The starting design is an antibody Fv, made of a heavy and a light variable domain, and its target is a phage integrase SAM-like domain-containing protein from Alistipes. All structures here are computer models, and every effect on binding is predicted from them, not measured.

Target sequence: MGDDCRLLQTFNEYLADFLKRVDKDRAYFTYEDYCLRRRRLAAFLEYEYHVKDIPFKEPKGDFIDKFVVYLSTVKGIASGTIHAGVKKLRLMTYTVYKNGWVSVDPFAGFHVKPTYAERRYLPCNWSSRSS

Starting design: VH: DVQLQESGPSLVKPSQTLSLTCSVTGDSVSDDYWSWIRKFPGNRLEYMGYVNYSGRTLYNPSLKSRISITRDTSKNQYYLDLNSVTTEDTATYYCANKFDFYWGQGTLVTVSA VL: DIVLTQSPATLSVTPGNSVSLSCRASQSVSDKLHWYQQKSHESPRLLIKYVSQLMSGIPSRFSGSGSGTDFTLSINSVETEDFGMYFCQQVYGIISTFGGGTKLEIK

Folding the sequences together gives this model.
Amino acid sequence: MGDDCRLLQTFNEYLADFLKRVDKDRAYFTYEDYCLRRRRLAAFLEYEYHVKDIPFKEPKGDFIDKFVVYLSTVKGIASGTIHAGVKKLRLMTYTVYKNGWVSVDPFAGFHVKPTYAERRYLPCNWSSRSS
Amino acid sequence: DVQLQESGPSLVKPSQTLSLTCSVTGDSVSDDYWSWIRKFPGNRLEYMGYVNYSGRTLYNPSLKSRISITRDTSKNQYYLDLNSVTTEDTATYYCANKFDFYWGQGTLVTVSA
Amino acid sequence: DIVLTQSPATLSVTPGNSVSLSCRASQSVSDKLHWYQQKSHESPRLLIKYVSQLMSGIPSRFSGSGSGTDFTLSINSVETEDFGMYFCQQVYGIISTFGGGTKLEIK
Repeated sequence: MGDDCRLLQTFNEYLADFLKRVDKDRAYFTYEDYCLRRRRLAAFLEYEYHVKDIPFKEPKGDFIDKFVVYLSTVKGIASGTIHAGVKKLRLMTYTVYKNGWVSVDPFAGFHVKPTYAERRYLPCNWSSRSS
Repeated sequence: DVQLQESGPSLVKPSQTLSLTCSVTGDSVSDDYWSWIRKFPGNRLEYMGYVNYSGRTLYNPSLKSRISITRDTSKNQYYLDLNSVTTEDTATYYCANKFDFYWGQGTLVTVSA
Repeated sequence: DIVLTQSPATLSVTPGNSVSLSCRASQSVSDKLHWYQQKSHESPRLLIKYVSQLMSGIPSRFSGSGSGTDFTLSINSVETEDFGMYFCQQVYGIISTFGGGTKLEIK
């Protein structure tokens, strides 16, 4: 799974698991938001690379920058919406990495500096999977 | 930036259909979640429902038999139809983006004989 | 439906004083709670998302706390521009709901 995982397929599996937890310790609103962000990423892969999926670890250096440009120039999406969406994608890749679904975080070089209360962290069901 | 603007009649008679349009710029109606929310006299807010990028809708159960939210992606607009209105449907109606917190300015619709 | 109960319904305050507004949920909404301000003839304005995340451009005198079922919006040293309605919104359930609002008015 880890070193041969596909990016969008991994998100599909994560979201399927997320959906099973809705009304327990996951919000349906968050599930919908993540599905939106996955959909936009899938459209970008078709646009830029003419593929339906890529290896989970394939994203490199300027991948996120190209995605941001695509959303802005091709889809006409406002900057604030773009950055919020990228932050949520980054949270998903970090989550699947930390939970051991995959062996690497392909967006580790992409840093998001969220402005939120320092007293709030990821839900307590986050597990440290760092090796 | 995302901008939303409601348009439609300000006065509707009881038993008729209330129909509103939301015009969107700075995002695509085909690529996001688009909501209707209303504020009653007395400041109570009610989430009415949404239409999303696949055309899927989700409606507040209190409105399910009367509400329809549709879209026209070629015009970058989405719509509210509320059937069989009564005076209890008098409210300010807002269109809104579900996840990024952009709201239109609102339009007051009065239901009166 | 998840019911949000805001208290007090009206809060009279002299500018310069601090206040706290309560929002209580009928079931846990985790940290999926937002706070809005609405002034007369304006659209709701998002102040705080996810309990405590202050939106860009909102003064630091606003803060939020709580989790689960009990949530608080605090305004340290109220200014005249802060008077108006305040609503909480839950984004945990399939259908979002709002609190009944707290009117903040000059004493």

Antibody residues carry the prefix H: or L: for the heavy or light chain, and target residues have none. Numbering runs sequentially along each chain, not by a standard antibody scheme.

The Fv sits along a target helix running from Y28 to R40. At one end, CDR-L3 lies against the preceding loop and Y28, through L:Y92 and L:I94. In the middle, H:K98, H:F99 and L:V91 pack around F29, while H:Y33, H:Y50, H:R56 and H:K98 surround the acidic E32. The far end is basic and meets a set of aspartates: H:D27 and H:D32 pair with R40, H:D31 with R39 and K75, and H:D100 with R37. Each mutant is built on the incumbent, the best design so far, and compared with it.

The H:Y53F variant, set against the starting design, is predicted to be an equivalent binder. This CDR-H2 tyrosine packs on L36 and R39, and phenylalanine keeps both contacts while also reaching C35. Nearby, the backbone of H:S30 gains a hydrogen bond to R39, and H:R56 loses its salt bridge with E32. The tyrosine hydroxyl seems dispensable, but removing it brings no advantage, so the starting design stays.

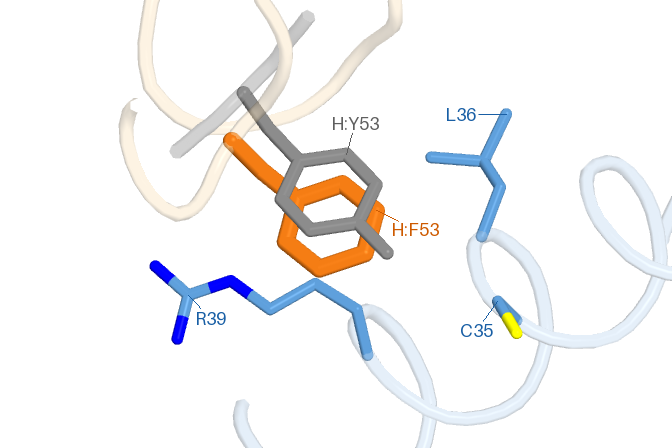
H:Y53F beside target residues C35, L36 and R39, with the old side chain in gray, the new one in orange and the target's residues in blue. In every panel, a dashed line is a polar contact in that particular model; only those that persist from model to model count as bonds in the text.

Introduced into CDR-H1, H:Y33R is a major setback for predicted binding. The tyrosine packs against E32, whereas the arginine mutant cannot be placed on the target with confidence. Arginine might look like a natural partner for a glutamate, but E32 already pairs with H:R56 and H:K98. Plausibly, the mutation gives up a well-fitted ring and crowds more positive charge into the site.

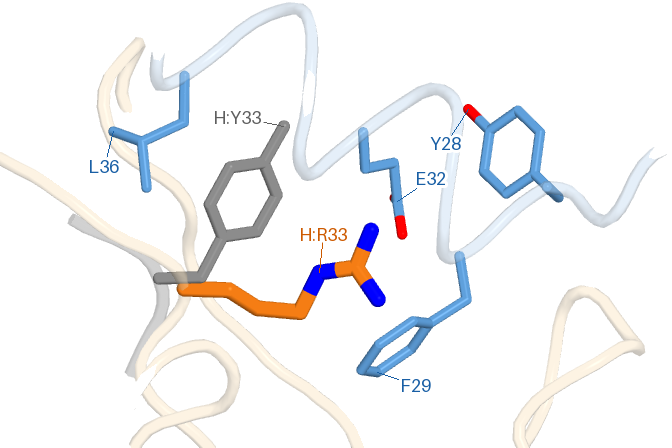
H:Y33R, laid onto the earlier design's pose, with target residues Y28, F29, E32 and L36.

L:S52A, in CDR-L2, is indistinguishable from the incumbent in computed binding. Neither serine nor alanine makes lasting contact with the target, and the mutation is not kept. The H:R56 salt bridge with E32 disappears again, which suggests that it is a marginal interaction.

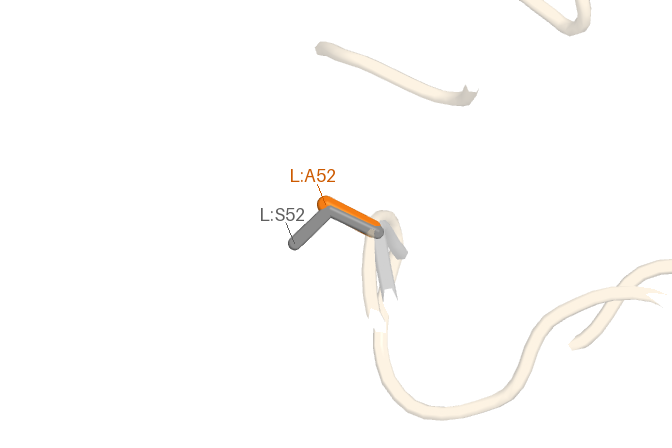
L:S52A, with the old binder laid onto the new pose and no target residue close enough to draw.

Together, L:Y92R and L:I94F are expected to impair binding severely. In the incumbent, L:Y92 packs on R26 and A27, makes a hydrogen bond to the K24 backbone, and forms a backbone-to-backbone bond with Y28, on which L:I94 rests. The double mutant yields no reliable docked model. An arginine beside K24 and R26 could be repelled, and phenylalanine could fit poorly against Y28, but the two effects cannot be separated.

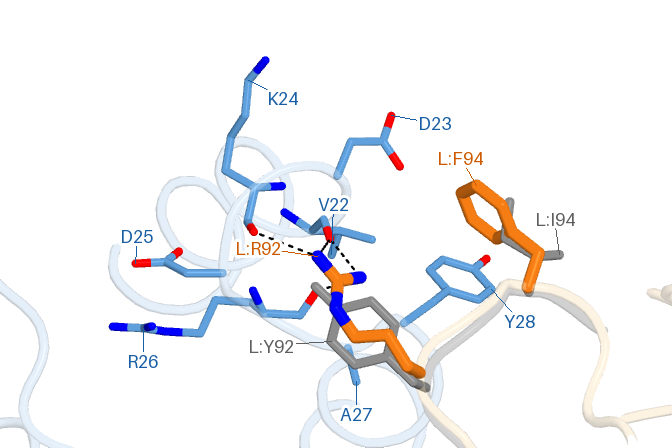
L:Y92R and L:I94F with the target stretch from V22 to Y28.

The variant with H:S30A and L:V91T, set against the incumbent, is predicted to be a stronger binder. In CDR-H1, the serine only grazes R39, and alanine has no persistent contact. In CDR-L3, threonine packs on F29 as valine does, offering nearly the same shape with a hydroxyl in place of a methyl. H:F101 now joins the packing on F29, while H:D100 loses its salt bridge with R37. A snugger fit around F29 may explain the gain, though neither mutation can be credited alone. Both are carried forward.

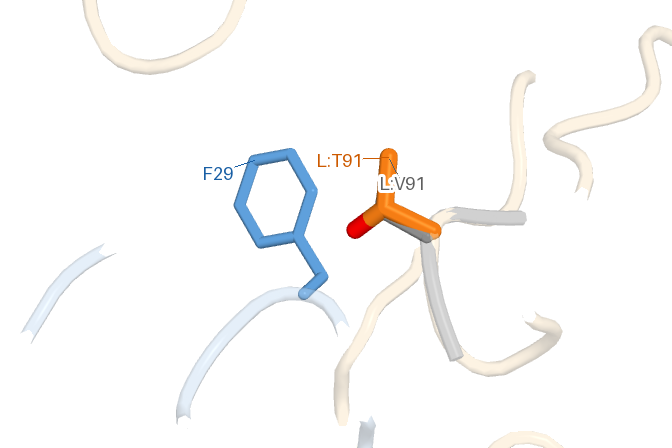
L:V91T next to target residue F29.

Introduced into this new incumbent, L:I94R is an improvement for predicted binding. Isoleucine only packs on Y28. Arginine keeps that contact, as its long stem and flat tip can lie against a ring, and adds a salt bridge with D23. Elsewhere, H:D100 picks up a salt bridge with K88. Adding a charge pair without sacrificing packing is a likely source of the benefit, and the mutation is kept.

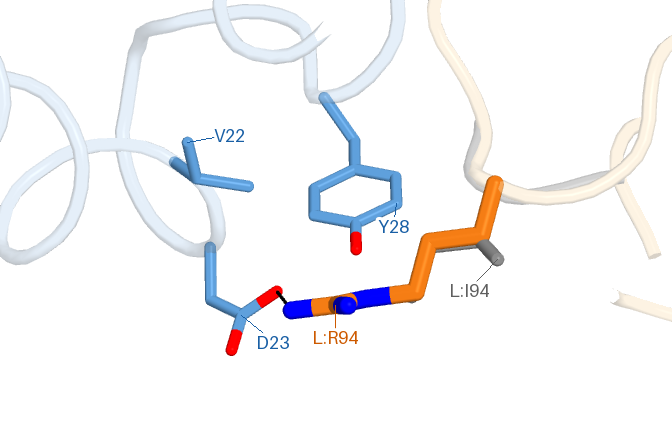
L:I94R with target residues V22, D23 and Y28, the old binder laid onto the new pose.

L:Y50T is modelled as no tighter or looser than the incumbent. This CDR-L2 tyrosine just brushes F29, and the shorter threonine no longer engages the target. So faint a contact apparently contributes little, and the incumbent is unchanged.

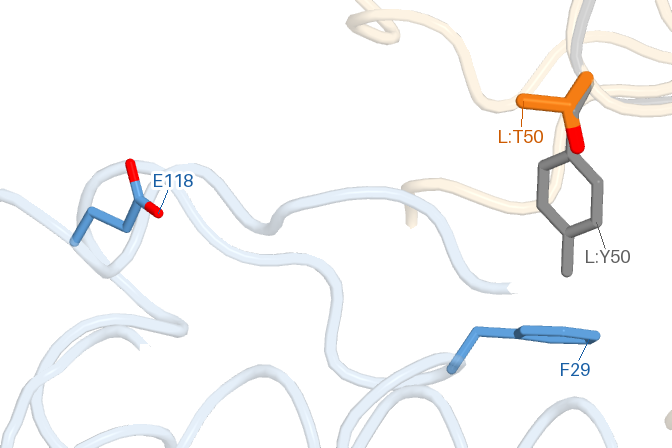
L:Y50T with target residues F29 and E118.

L:K32F, in CDR-L1, is predicted to improve binding. Lysine packs on A27 but has no salt bridge to make use of its charge. Phenylalanine keeps the A27 contact and extends to F29, adding another ring to the cluster around it. A nonpolar side chain seems the better match for these two nonpolar neighbors, and this mutant becomes the incumbent.

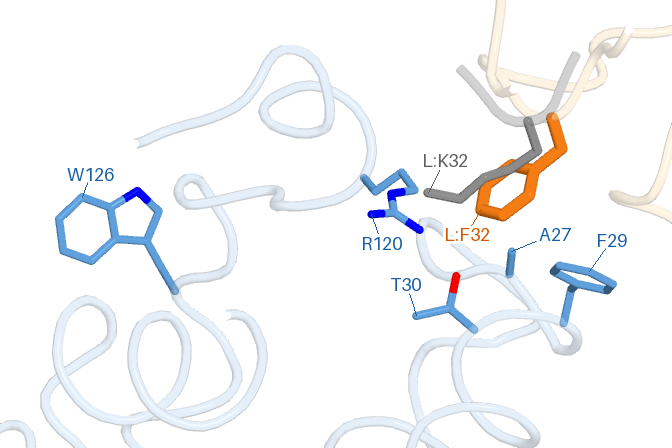
L:K32F among target residues A27, F29, T30, R120 and W126.

Combining H:Y53D with the reversion L:F32K gives a variant predicted to bind as well as the incumbent. The aspartate still touches L36 and replaces the ring's packing on R39 with a salt bridge, while H:Y33 gains a hydrogen bond to R39. The restored lysine keeps A27 but loses F29. Since phenylalanine is favored at L:32 when tested alone, the aspartate may be offsetting its loss, although H:Y53D is not tested by itself. Neither mutation is adopted.

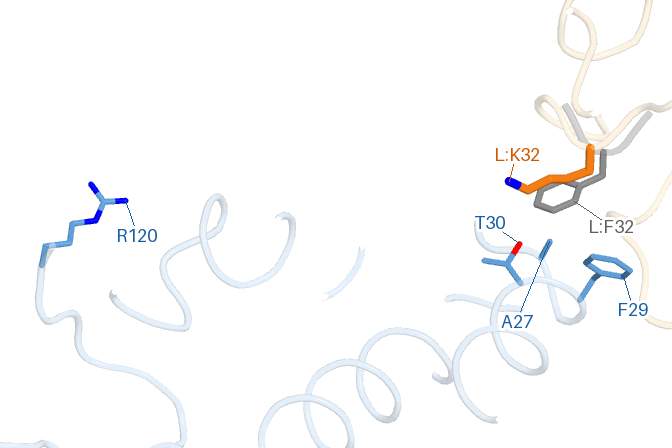
L:F32K with target residues A27, F29, T30 and R120.

Introduced into CDR-L2, L:V51R is a neutral change for predicted binding. Valine has no regular contact with the target, and even the much longer arginine finds none. With no partner to engage, the added charge appears to do little, so valine stays.

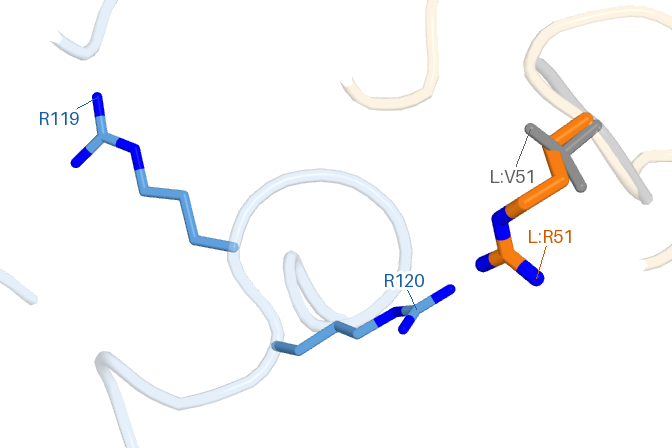
L:V51R with target residues R119 and R120.

The mutant with the CDR-H1 pair H:S28W and H:D32E is computed to be looser than the incumbent. Where serine scarcely reaches K75 and I77, tryptophan packs on both and hydrogen bonds to the K75 backbone. Glutamate keeps the aspartate's salt bridge with R40, adds one with R37, and packs on L36 and R40. Between them, however, H:D31 loses its backbone hydrogen bond to R40 and its packing on K75. The larger side chains may unsettle a loop that already fits, a reminder that new contacts need not mean better predicted binding. Both are dropped.

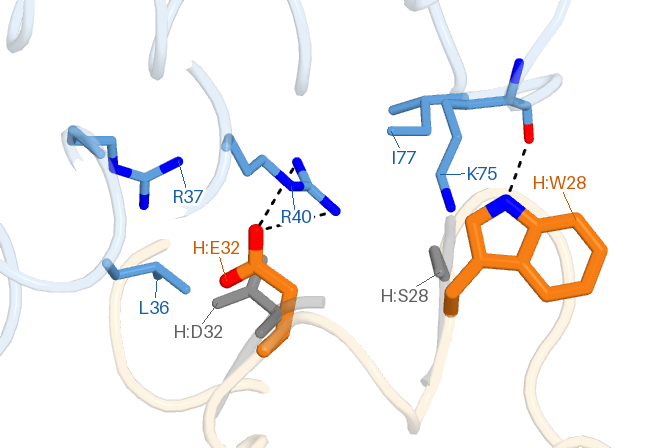
H:D32E and H:S28W with target residues L36, R37, R40, K75 and I77.

H:Y53L is predicted to impair binding. Leucine packs on L36 and R39 just as tyrosine does, so the contacts alone do not explain the loss. One reading is that R39 is best met by a flat ring, as with tyrosine or phenylalanine, or perhaps by an opposite charge, as with aspartate. Leucine offers neither, and tyrosine is retained.

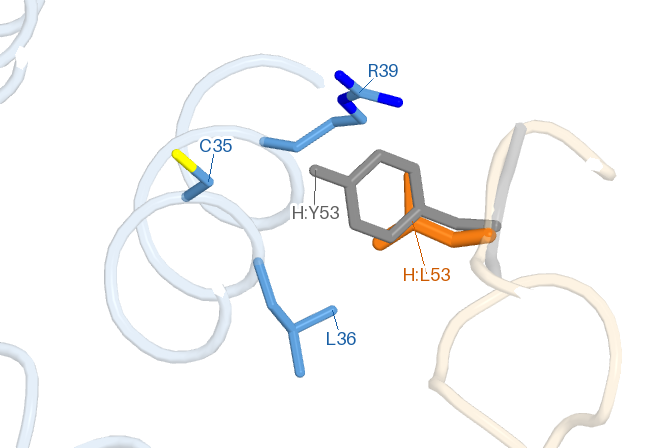
H:Y53L beside target residues C35, L36 and R39.

Set against the incumbent, the H:G26R variant is expected to be an equivalent binder. The CDR-H1 glycine forms a backbone-to-backbone hydrogen bond with A78, which arginine preserves while adding some packing on the same residue. A bond made by the main chain can survive a very different side chain, but the extra packing brings no evident gain, and glycine stays.

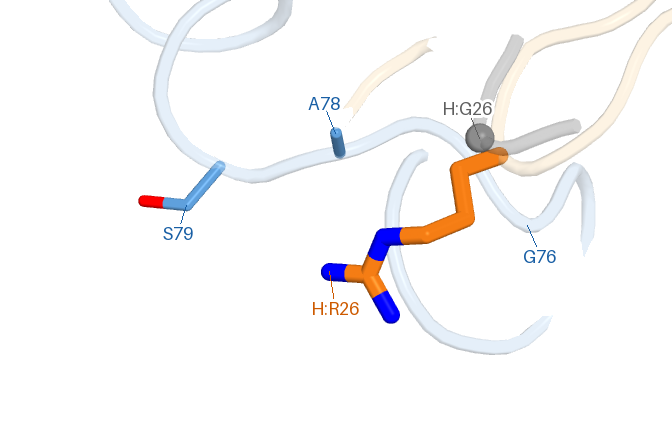
H:G26R with target residues G76, A78 and S79.

Introduced together, H:S54G and L:T91I are a large setback for predicted binding. Neither serine nor glycine at H:54, in CDR-H2, holds a contact with the target. Isoleucine at L:91 still packs on F29, but the binding pose shifts, and both H:F101 and L:F32 lose touch with that ring. A site that accepts valine and threonine may have no room for an extra carbon, though a more flexible CDR-H2 could also contribute. The incumbent stands.

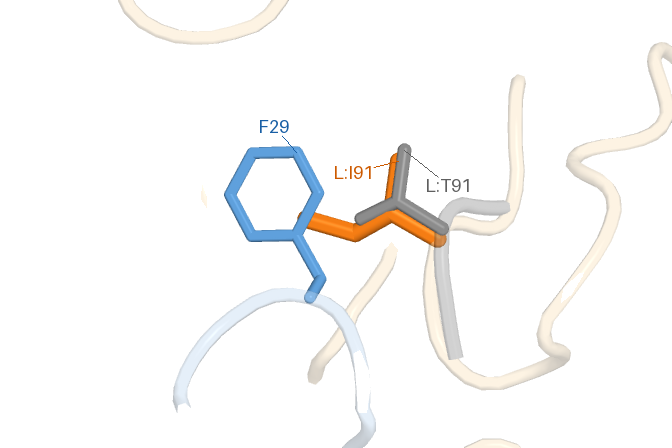
L:T91I next to target residue F29, with the old binder laid onto the new pose.

H:S28Y with H:F99I is modelled as far looser than the incumbent. Tyrosine turns the serine's faint contacts with K75 and I77 into packing on K75, but H:D31 loses its own packing there, as in the tryptophan-containing mutant. In CDR-H3, H:F99 spans F29, E32, D33 and L36, and its backbone hydrogen bonds to K88. Isoleucine keeps only F29 and D33, and H:K98 also loses its packing on F29. New hydrogen bonds, from the H:A30 backbone to R39 and from H:Y33 to the E32 backbone, do not make up the difference. Losing the central ring is a plausible cause, though it is not isolated, and both mutations are discarded.

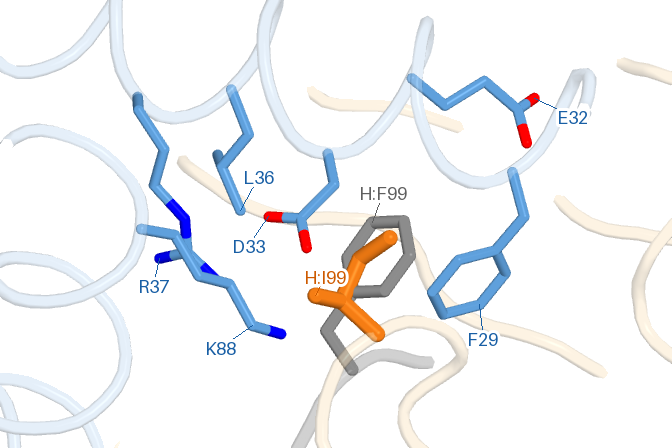
H:F99I among target residues F29, E32, D33, L36, R37 and K88.

The best design overall carries H:S30A, L:K32F, L:V91T and L:I94R. It is predicted to bind far better than the starting design, and its interface is modelled with confidence.

Final design: VH: DVQLQESGPSLVKPSQTLSLTCSVTGDSVADDYWSWIRKFPGNRLEYMGYVNYSGRTLYNPSLKSRISITRDTSKNQYYLDLNSVTTEDTATYYCANKFDFYWGQGTLVTVSA VL: DIVLTQSPATLSVTPGNSVSLSCRASQSVSDFLHWYQQKSHESPRLLIKYVSQLMSGIPSRFSGSGSGTDFTLSINSVETEDFGMYFCQQTYGRISTFGGGTKLEIK

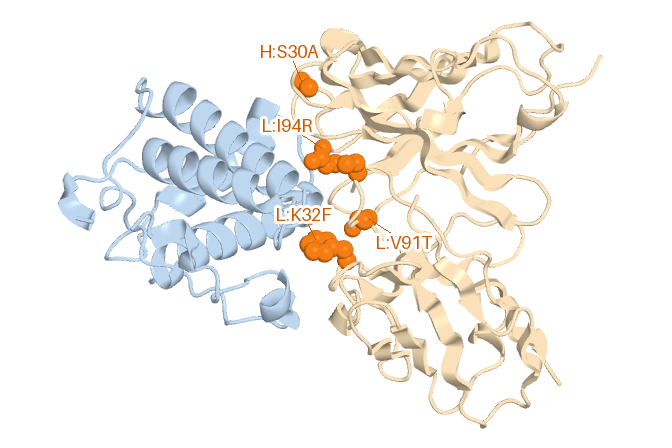
The whole final complex, with the target in pale blue, the binder in pale orange and the side chains that differ from the start as orange spheres.

The predictions favor a binder that closely encloses F29, using rings at H:99, H:101 and L:32, the stem of H:K98, and a compact side chain such as threonine at L:91. Around E32, they favor keeping the ring of H:Y33, the hydrogen bond from H:Y50 and the salt bridge from H:K98. The basic residues R40, K75 and K88 are met by aspartates at H:27, H:31, H:32 and H:100, while L36 and R39 suit an aromatic at H:53, or possibly an aspartate. At the other end, L:Y92 covers A27 and arginine is preferred to isoleucine against Y28 at L:94, although its salt bridge with D23 is absent from the final model and remains uncertain.

The models disfavor arginine at H:33 and leucine at H:53. On the less direct evidence of double mutants, they also argue against replacing H:F99 or L:Y92, placing phenylalanine at L:94, and enlarging H:28, H:32 or L:91. The CDR-L2 mutations, all at the margin of the interface or beyond it, offer no predicted gain.